The binder covers a mostly helical surface of bacterial citrate lyase subunit beta: one face of a long helix, the loop that follows it, and a shorter helix alongside. All structures and effects on binding described here come from computation, not experiment.

Target sequence: MRRSLLFIPGNNPAMLQNADVFESDGLILDLEDAVHINEKDSARMLVSHYLESKQTHSLEMIVRINGLDTPYFQKDLQAVVCQQLDTIMLPKAKVKDVLDLSKMLDEIEQTKQISKEIKIIPIIELAQSVLEVNELARFPRVNGILLGAEDLSTDLEIERTKPGLEIIYPRFCVIYACKAQKIDAIDTPFTDTKDEQGLSKDCETAKMFGMNAKTAIHPNQVSIINDVFSPSEKNIAWAKRVIEAKKKAEASGLAVFSLDGKMIDKPIIDRAINILKKAEKFQLL

Starting minibinder, 93 residues: MRTYDEVLAVIQEFVDVDREFDRTENYAVFEVHAKRTGRRYTLFLSSRLKAVIFVAPGQGIMFNLTGIDVFRNPDYKDHVRDFLNDNRRVLGL

Here is the predicted structure of the unmutated complex.
């Protein structure tokens, strides 16, 4: 269960050294687009040693590797797969790529005696990947899917706008595929790092549609993303009232009850339970 | 431009090199320990990333010398010494 994932350039020691203070739910250590081709080998090794420095707890450690169609893929994977790594983020992901990556992770986990299953977040940033997203969401290692609207816009030959009408369809494709499999639907980053109001509005739109998380490209975006994707105090209070009323109804032998003039049924109770689970995970209770 | 061995030689005033793990044109990696405390580190040097980094596996420690490209600086010895002395307590040097 995620709210914010912060991109950290894998070639930047100063940002890596300070990454724990940014308060995101996870870090995406980037070996792909943030790293110049002349730095790919050095960044790979820096990220590998950064992961070795970490204790395996609390903060999700994610690495965005270079894709399977690059000469860097194999070395990236061998270097960064370790006990401290939680998740591989796969750019320009297709079904074949996730299948191949999953098999390679099986082998590396056995060879390195890794005692957990490393997860995969495919990035949907090709038209083909949008059409394949339902199948991508079914892979056992896939526990979240990221929409990559910037690369997708290039593939579609369209322009991005702040209202985001041009990405409504791929947003819903990712949302429904993820919700059908009960995995995280992760929204595309907001690229204007100086526009806090625009970021807040874009987060609210994504949340209204069904996204539960968003990536950040600058530390200043993290608190806004966390605030929007956390349960509100109002919703926590409502959820507590629903659960209290459910306990009273059960004690009186009632299978159905009302709250504030509305019939309370299983879908509403399940919503309240989910709100309280999120609130507990994020230490809002 | 300074070599990895030239930069390492200055760092060896504070540490002993236990072994070299890896070396390429773009980076070099050593296992070292502090002379004073015996504390172990992975030492990552990269002229490409302009980095001199101490990493303590499993300890949550990574220290780097930022803002100075010691590989192209004629005063590199003083800069390396200053970095290590400034962080002496934290690094156990």
């Amino acid at each position: 269960m995620r709210r914010s994932l912060l991109f950290i350039p894998g070639n930047n020691p100063a940002m890596l050294q300070n990454a724990d203070v940014f308060e995101s739910d996870g870090l995406i250590l980037d070996l792909e687009d943030a790293v110049h081709i002349n730095e790919k080998d050095s960044a790979r090794m820096l990220v590998s040693h950064y992961l070795e420095s970490k204790q395996t707890h609390s903060l999700e450690m994610i690495v965005r590797i270079n894709g399977l169609d690059t000469p860097y893929f194999q070395k990236d994977l061998q270097a960064v797969v370790c006990q401290q790594l939680d998740t591989i983020m796969l750019p320009k992901a297709k079904v074949k790529d996730v299948l191949d990556l999953s098999k390679m992770l099986d082998e590396i986990e056995q060879t390195k005696q890794i005692s957990k299953e490393i997860k995969i977040i495919p990035i949907i940033e090709l038209a083909q990947s949008v059409l394949e997203v339902n199948e991508l969401a079914r892979f056992p290692r896939v526990n979240g899917i990221l929409l990559g609207a910037e690369d997708l816009s290039t593939d579609l030959e369209i322009e991005r706008t702040k209202p985001g009408l041009e990405i409504i369809y791929p947003r819903f494709c990712v949302i429904y595929a993820c919700k059908a499999q009960k995995i995280d639907a992760i929204d595309t980053p907001f690229t204007d790092t100086k526009d806090e109001q625009g970021l807040s509005k874009d987060c609210e739109t994504a949340k209204m549609f069904g996204m539960n998380a968003k990536t950040a490209i600058h530390p200043n975006q993290v608190s806004i993303i966390n605030d929007v994707f956390s349960p509100s105090e109002k919703n926590i209070a409502w959820a507590k009232r629903v659960i209290e009323a459910k306990k009273k109804a059960e004690a009186s032998g009632l299978a159905v009850f009302s709250l504030d003039g509305k019939m309370i049924d299983k879908p509403i109770i399940d919503r309240a339970i989910n709100i309280l689970k999120k609130a507990e995970k994020f230490q809002l209770l | 431009m300074r070599t990895y061995d030239e930069v390492l030689a200055v760092i060896q005033e504070f540490v002993d090199v236990d072994r070299e793990f890896d070396r390429t044109e773009n980076y070099a990696v050593f296992e070292v320990h502090a002379k004073r405390t015996g504390r172990r580190y992975t030492l990552f040097l990269s002229s490409r990333l302009k980095a001199v980094i101490f990493v303590a596996p499993g300890q949550g420690i990574m220290f780097n010398l930022t803002g100075i490209d010691v590989f192209r600086n004629p005063d590199y010895k003083d800069h390396v010494r200053d970095f290590l002395n400034d962080n002496r307590r934290v690094l156990g040097l």

The binder lays a β-sheet across this surface. In the starting model, its Tyr27, Phe44 and Leu49 lie along the target's long helix, around Ser42, Met45 and Leu46, while its Val29, Thr42 and Val55 gather at target His49. Binder residues 58 to 60 form backbone hydrogen bonds with the end of that helix, and strand 5 continues past target Pro13 and Gln17 on the shorter one.

Round 1 makes the mutation F63A, and the predicted interface is better than that of the starting design. Position 63, on binder strand 5, only grazes target Gln17 with either side chain. The differences lie elsewhere: binder Phe44 and Ser46 pick up target Ser42, and binder Ile53 reaches target Leu46, while binder Asn26, Arg48 and Val55 lose some packing. Removing the ring may let the sheet settle differently. This variant becomes the baseline, the best design so far, on which further mutations are made.

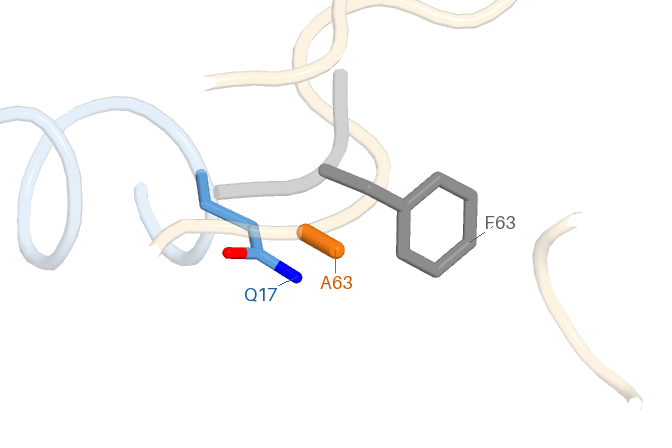
F63A beside target Gln17, with the old side chain in gray, the new one in orange and the target's residues in blue. Throughout, dashed lines are the polar contacts of just the one model drawn; the text goes by what most predictions agree on, which may be fewer bonds.

Following Y27R in round 2, the binder is predicted to bind far more weakly. Tyr27, on binder strand 2, rests against target Asp41 and Met45. The arginine variant cannot be placed reliably on the target, so there are no new contacts to compare. A flexible, charged chain is plausibly a poor substitute for the flat ring, even near an aspartate. Tyr27 stays.

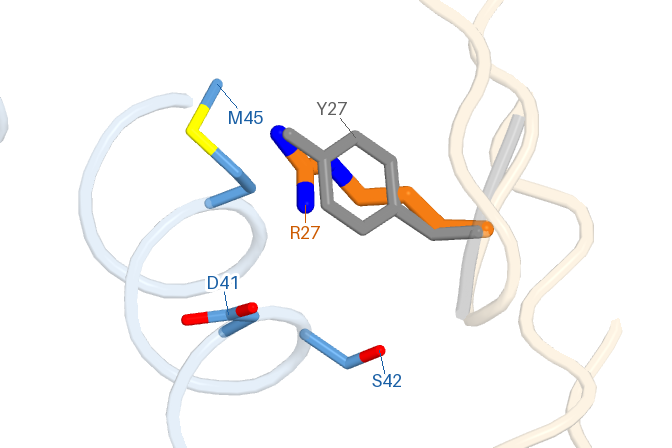
Y27R laid onto the earlier design's pose, with target Asp41, Ser42 and Met45.

The G58M+G60Q variant of round 3 is expected to bind much less strongly than the baseline. Both binder glycines, one in a loop and one on strand 5, hydrogen-bond to the main chain of target Ser53, and the variant has no dependable bound arrangement. Side chains may obstruct this close approach or disfavor a backbone shape that glycine allows. Either mutation could be responsible, and both are dropped.

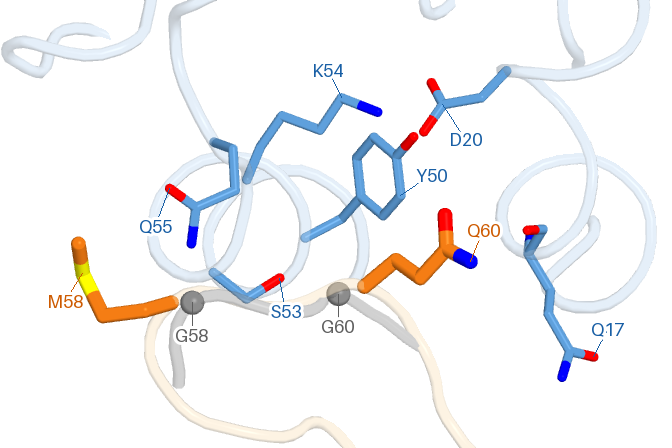
G58M+G60Q with target Gln17, Asp20, Tyr50, Ser53, Lys54 and Gln55.

Round 4 brings V55L, and relative to the baseline, predicted binding improves. Val55, on binder strand 4, only skims target His49 and Ser53 in the baseline. Leucine, one carbon longer, settles against the rings of target His49 and Tyr50. That reach seems to outweigh the lost contact between binder Phe44 and target Ser42. The baseline is now F63A+V55L.

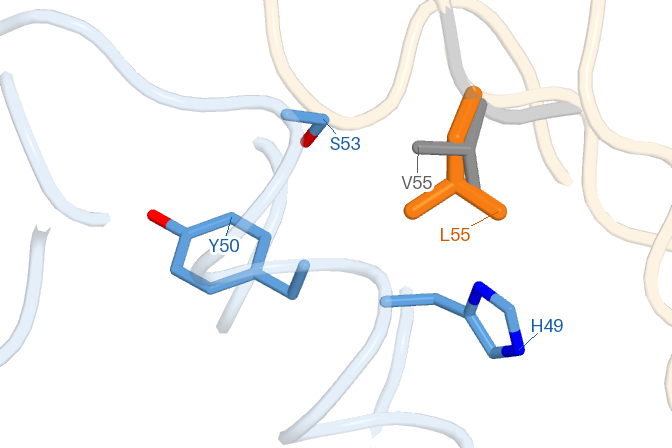
V55L with target His49, Tyr50 and Ser53.

For I53L in round 5, the computed interface is about equal to the baseline's. Either isomer on binder strand 4 bridges target Pro13 and Leu46, suggesting that this nonpolar spot accepts both shapes. Elsewhere, binder Arg48 gains contact with target Asn38 and Glu39, while strand 5 loses hydrogen bonds to target Gln17. The mutation is not kept.

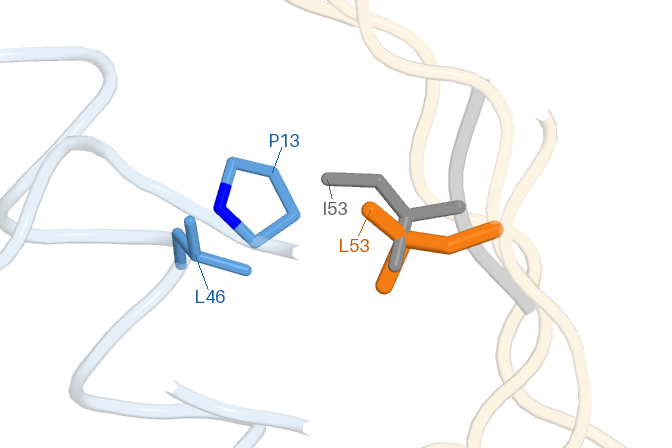
I53L with target Pro13 and Leu46.

After L49H+I61W in round 6, modelled binding is far weaker. Binder loop residue Leu49 touches target Asn11, Glu39, Ser42 and Leu46; histidine adds hydrogen bonds to Ser42 and the Asn11 backbone but gives up Leu46. On strand 5, the baseline's Ile61 occupies the patch of target Pro13, Leu16, Gln17 and Tyr50 that binder Met62 covers in the starting model. Tryptophan keeps these partners and adds Leu46, yet binder Asn26 and Ser46 lose their hydrogen bonds to target Ser42. Polarity at 49, bulk at 61, or both may unsettle the fit, and neither is carried forward.

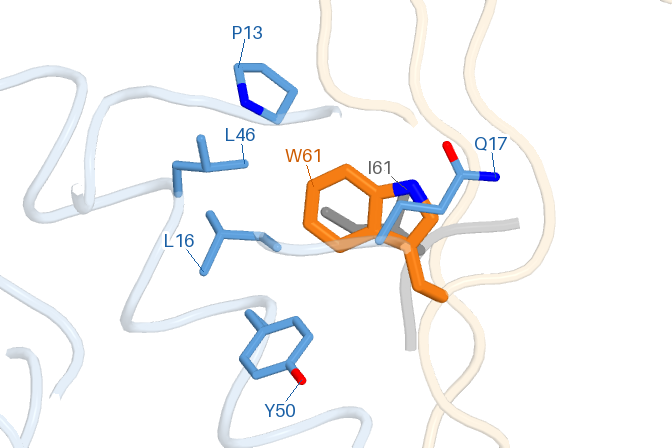
I61W with target Pro13, Leu16, Gln17, Leu46 and Tyr50.

Round 7's N26L+T66K variant is predicted to bind less strongly. Both positions are in binder loops. Leu26 still touches target Asp41 but cannot hydrogen-bond to it as asparagine does. Lys66 gives up threonine's contact with target Pro13 and only brushes Ala14 and Gln17. Packing around target His49 also thins, and binder Asn64 loses its bond to Gln17. The cost cannot be assigned to one mutation, and the baseline stands.

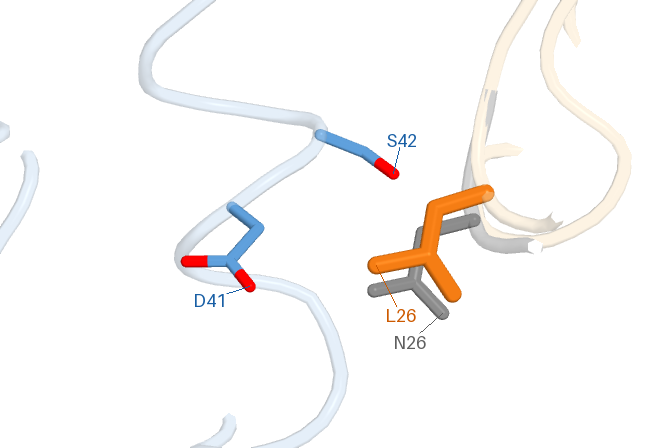
N26L with target Asp41 and Ser42.

Round 8 brings N64S, and predicted binding is essentially unchanged. On binder strand 5, serine preserves asparagine's hydrogen bond to target Gln17 but no longer lies against Pro13, so that packing appears to add little. The baseline keeps Asn64.

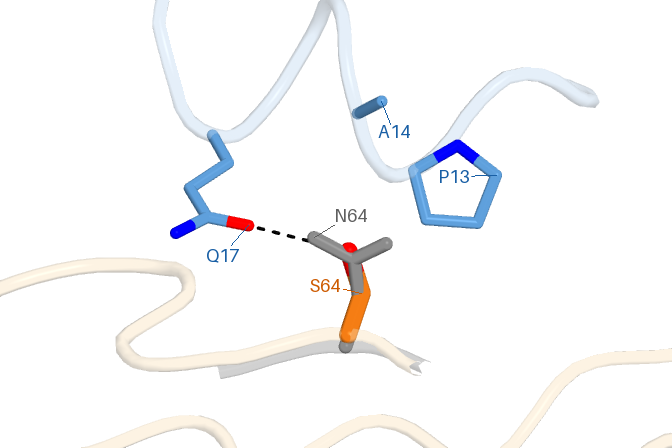
N64S with target Pro13, Ala14 and Gln17.

For D22H+S46F in round 9, the modelled interface is worse than the baseline's. His22, on binder strand 1, leans on target Met45, which the aspartate hardly reaches. Phe46, on strand 3, trades serine's hydrogen bond to target Ser42 for packing against Ser42 and Leu46. Meanwhile binder Phe44 loses target Leu46, binder Val29 loses target His49, and binder Asn26 loses its backbone bond to Ser42. The added bulk may displace established contacts, though neither mutation is tested alone. Both are dropped.

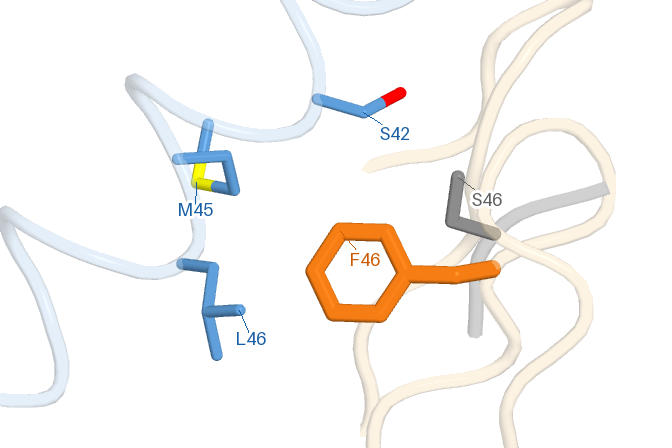
S46F with target Ser42, Met45 and Leu46.

Following I61L+N64A in round 10, the binder is expected to bind about as strongly as before. Its Leu61 retains target Pro13, Gln17 and Tyr50 but not Leu16, and its Ala64 loses the hydrogen bond to Gln17 and most contact with Pro13. Unless the two changes offset each other, even that hydrogen bond seems dispensable. The baseline does not change.

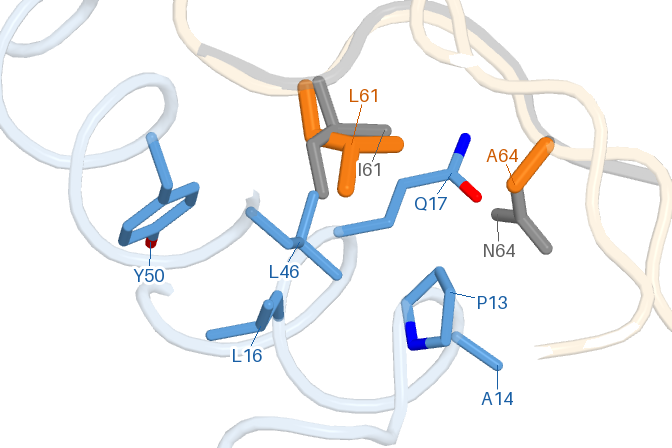
I61L+N64A with target Pro13, Ala14, Leu16, Gln17, Leu46 and Tyr50.

The F21Y+V29S variant of round 11 is computed to bind about as well as the baseline. Binder Phe21 on strand 1 and Val29 on strand 2 both touch target His49. Tyr21 makes no lasting target contact, whereas Ser29 stays against the histidine and adds a hydrogen bond to it. The loss and gain may cancel, and the pair is not kept.

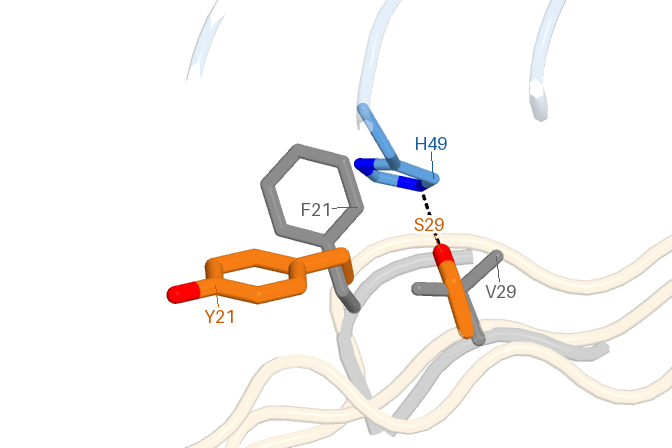
F21Y+V29S with target His49.

Round 12 brings Y4F+Y27F, and predicted binding holds roughly level. Position 4, on binder helix 1, has no stable target contact in either form. Phe27 keeps target Asp41 and Met45 and also touches Ser42, which suggests that the ring matters more than its hydroxyl. Both tyrosines remain in the baseline.

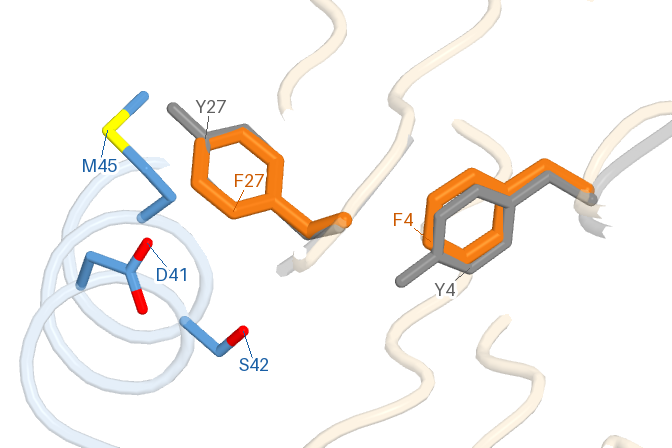
Y4F+Y27F with target Asp41, Ser42 and Met45.

For R2I in round 13, the predicted interface about matches the baseline's. Neither side chain at this loop position near the binder's N-terminus engages the target consistently, which probably explains the result. Arg2 stays.

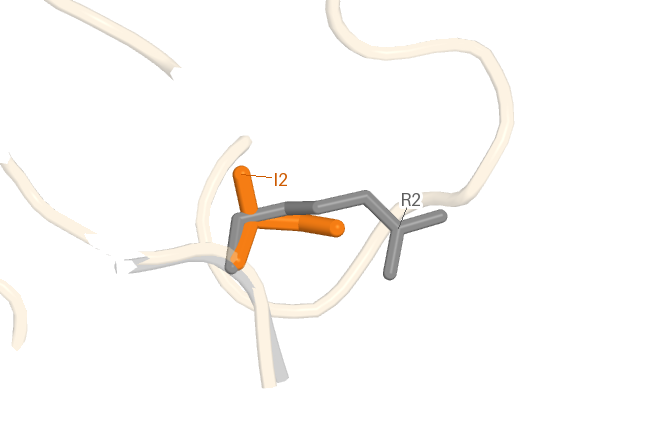
R2I, with no target residue near enough to be drawn.

With Y27F alone in round 14, modelled binding is about as strong as before. Phenylalanine again covers target Asp41, Ser42 and Met45. This isolates the hydroxyl as dispensable and, set beside Y27R, points to a preference for an aromatic ring. The mutation is not adopted.

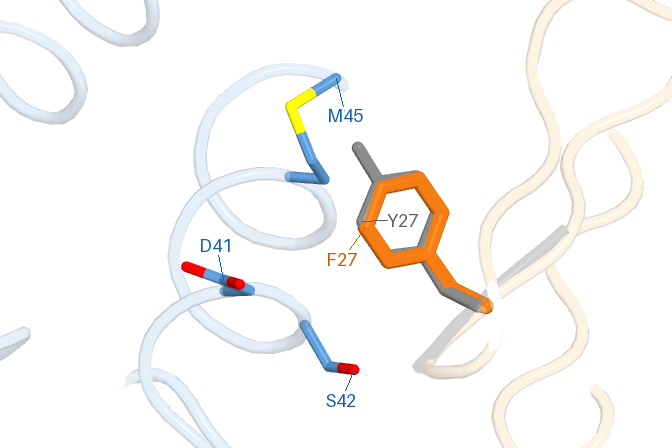
Y27F with target Asp41, Ser42 and Met45.

Round 15's F21L+I53V variant is predicted to bind more strongly than the baseline. Binder Leu21 only brushes target His49, against which phenylalanine rests, and binder Val53 keeps isoleucine's partners, target Pro13 and Leu46. Binder Phe44 also loses His49. These contacts do not explain the gain, and neither mutation can be credited alone. Both are carried forward.

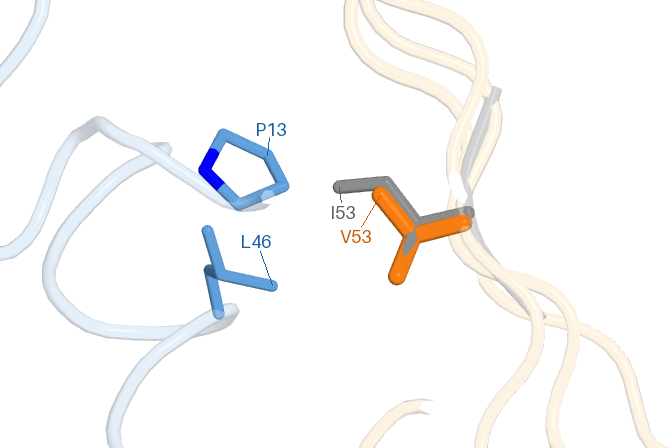
I53V with target Pro13 and Leu46.

The best design overall is F21L+I53V+V55L+F63A. Its predicted binding is far better than that of the start, and its interface is modelled with confidence.

Final sequence: MRTYDEVLAVIQEFVDVDRELDRTENYAVFEVHAKRTGRRYTLFLSSRLKAVVFLAPGQGIMANLTGIDVFRNPDYKDHVRDFLNDNRRVLGL

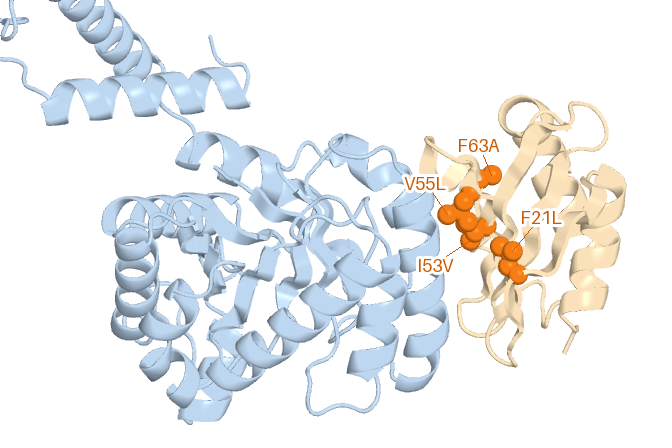
The whole final complex, with the target in pale blue, the binder in pale orange and the side chains that differ from the start as orange spheres.

Against this target, the predictions favor a sheet that carries aromatic rings at binder positions 27 and 44, over target Met45, and moderately sized aliphatic side chains nearby. These are Leu49 by target Leu46, Val53 between target Pro13 and Leu46, Leu55 reaching target His49 and Tyr50, and isoleucine or leucine at 61. Alanine is preferred to phenylalanine at 63. The favored design also keeps binder Asn26 and Ser46 for hydrogen bonds to target Asp41 and Ser42, and glycines at 58 and 60 against the backbone of target Ser53. Binder positions 2, 4, 29 and 64 appear tolerant of the changes tried.

The predictions disfavor arginine at 27. On the evidence of paired mutations only, they also disfavor long side chains in place of the two glycines, His49 with Trp61, Leu26 with Lys66, and His22 with Phe46 in the binder.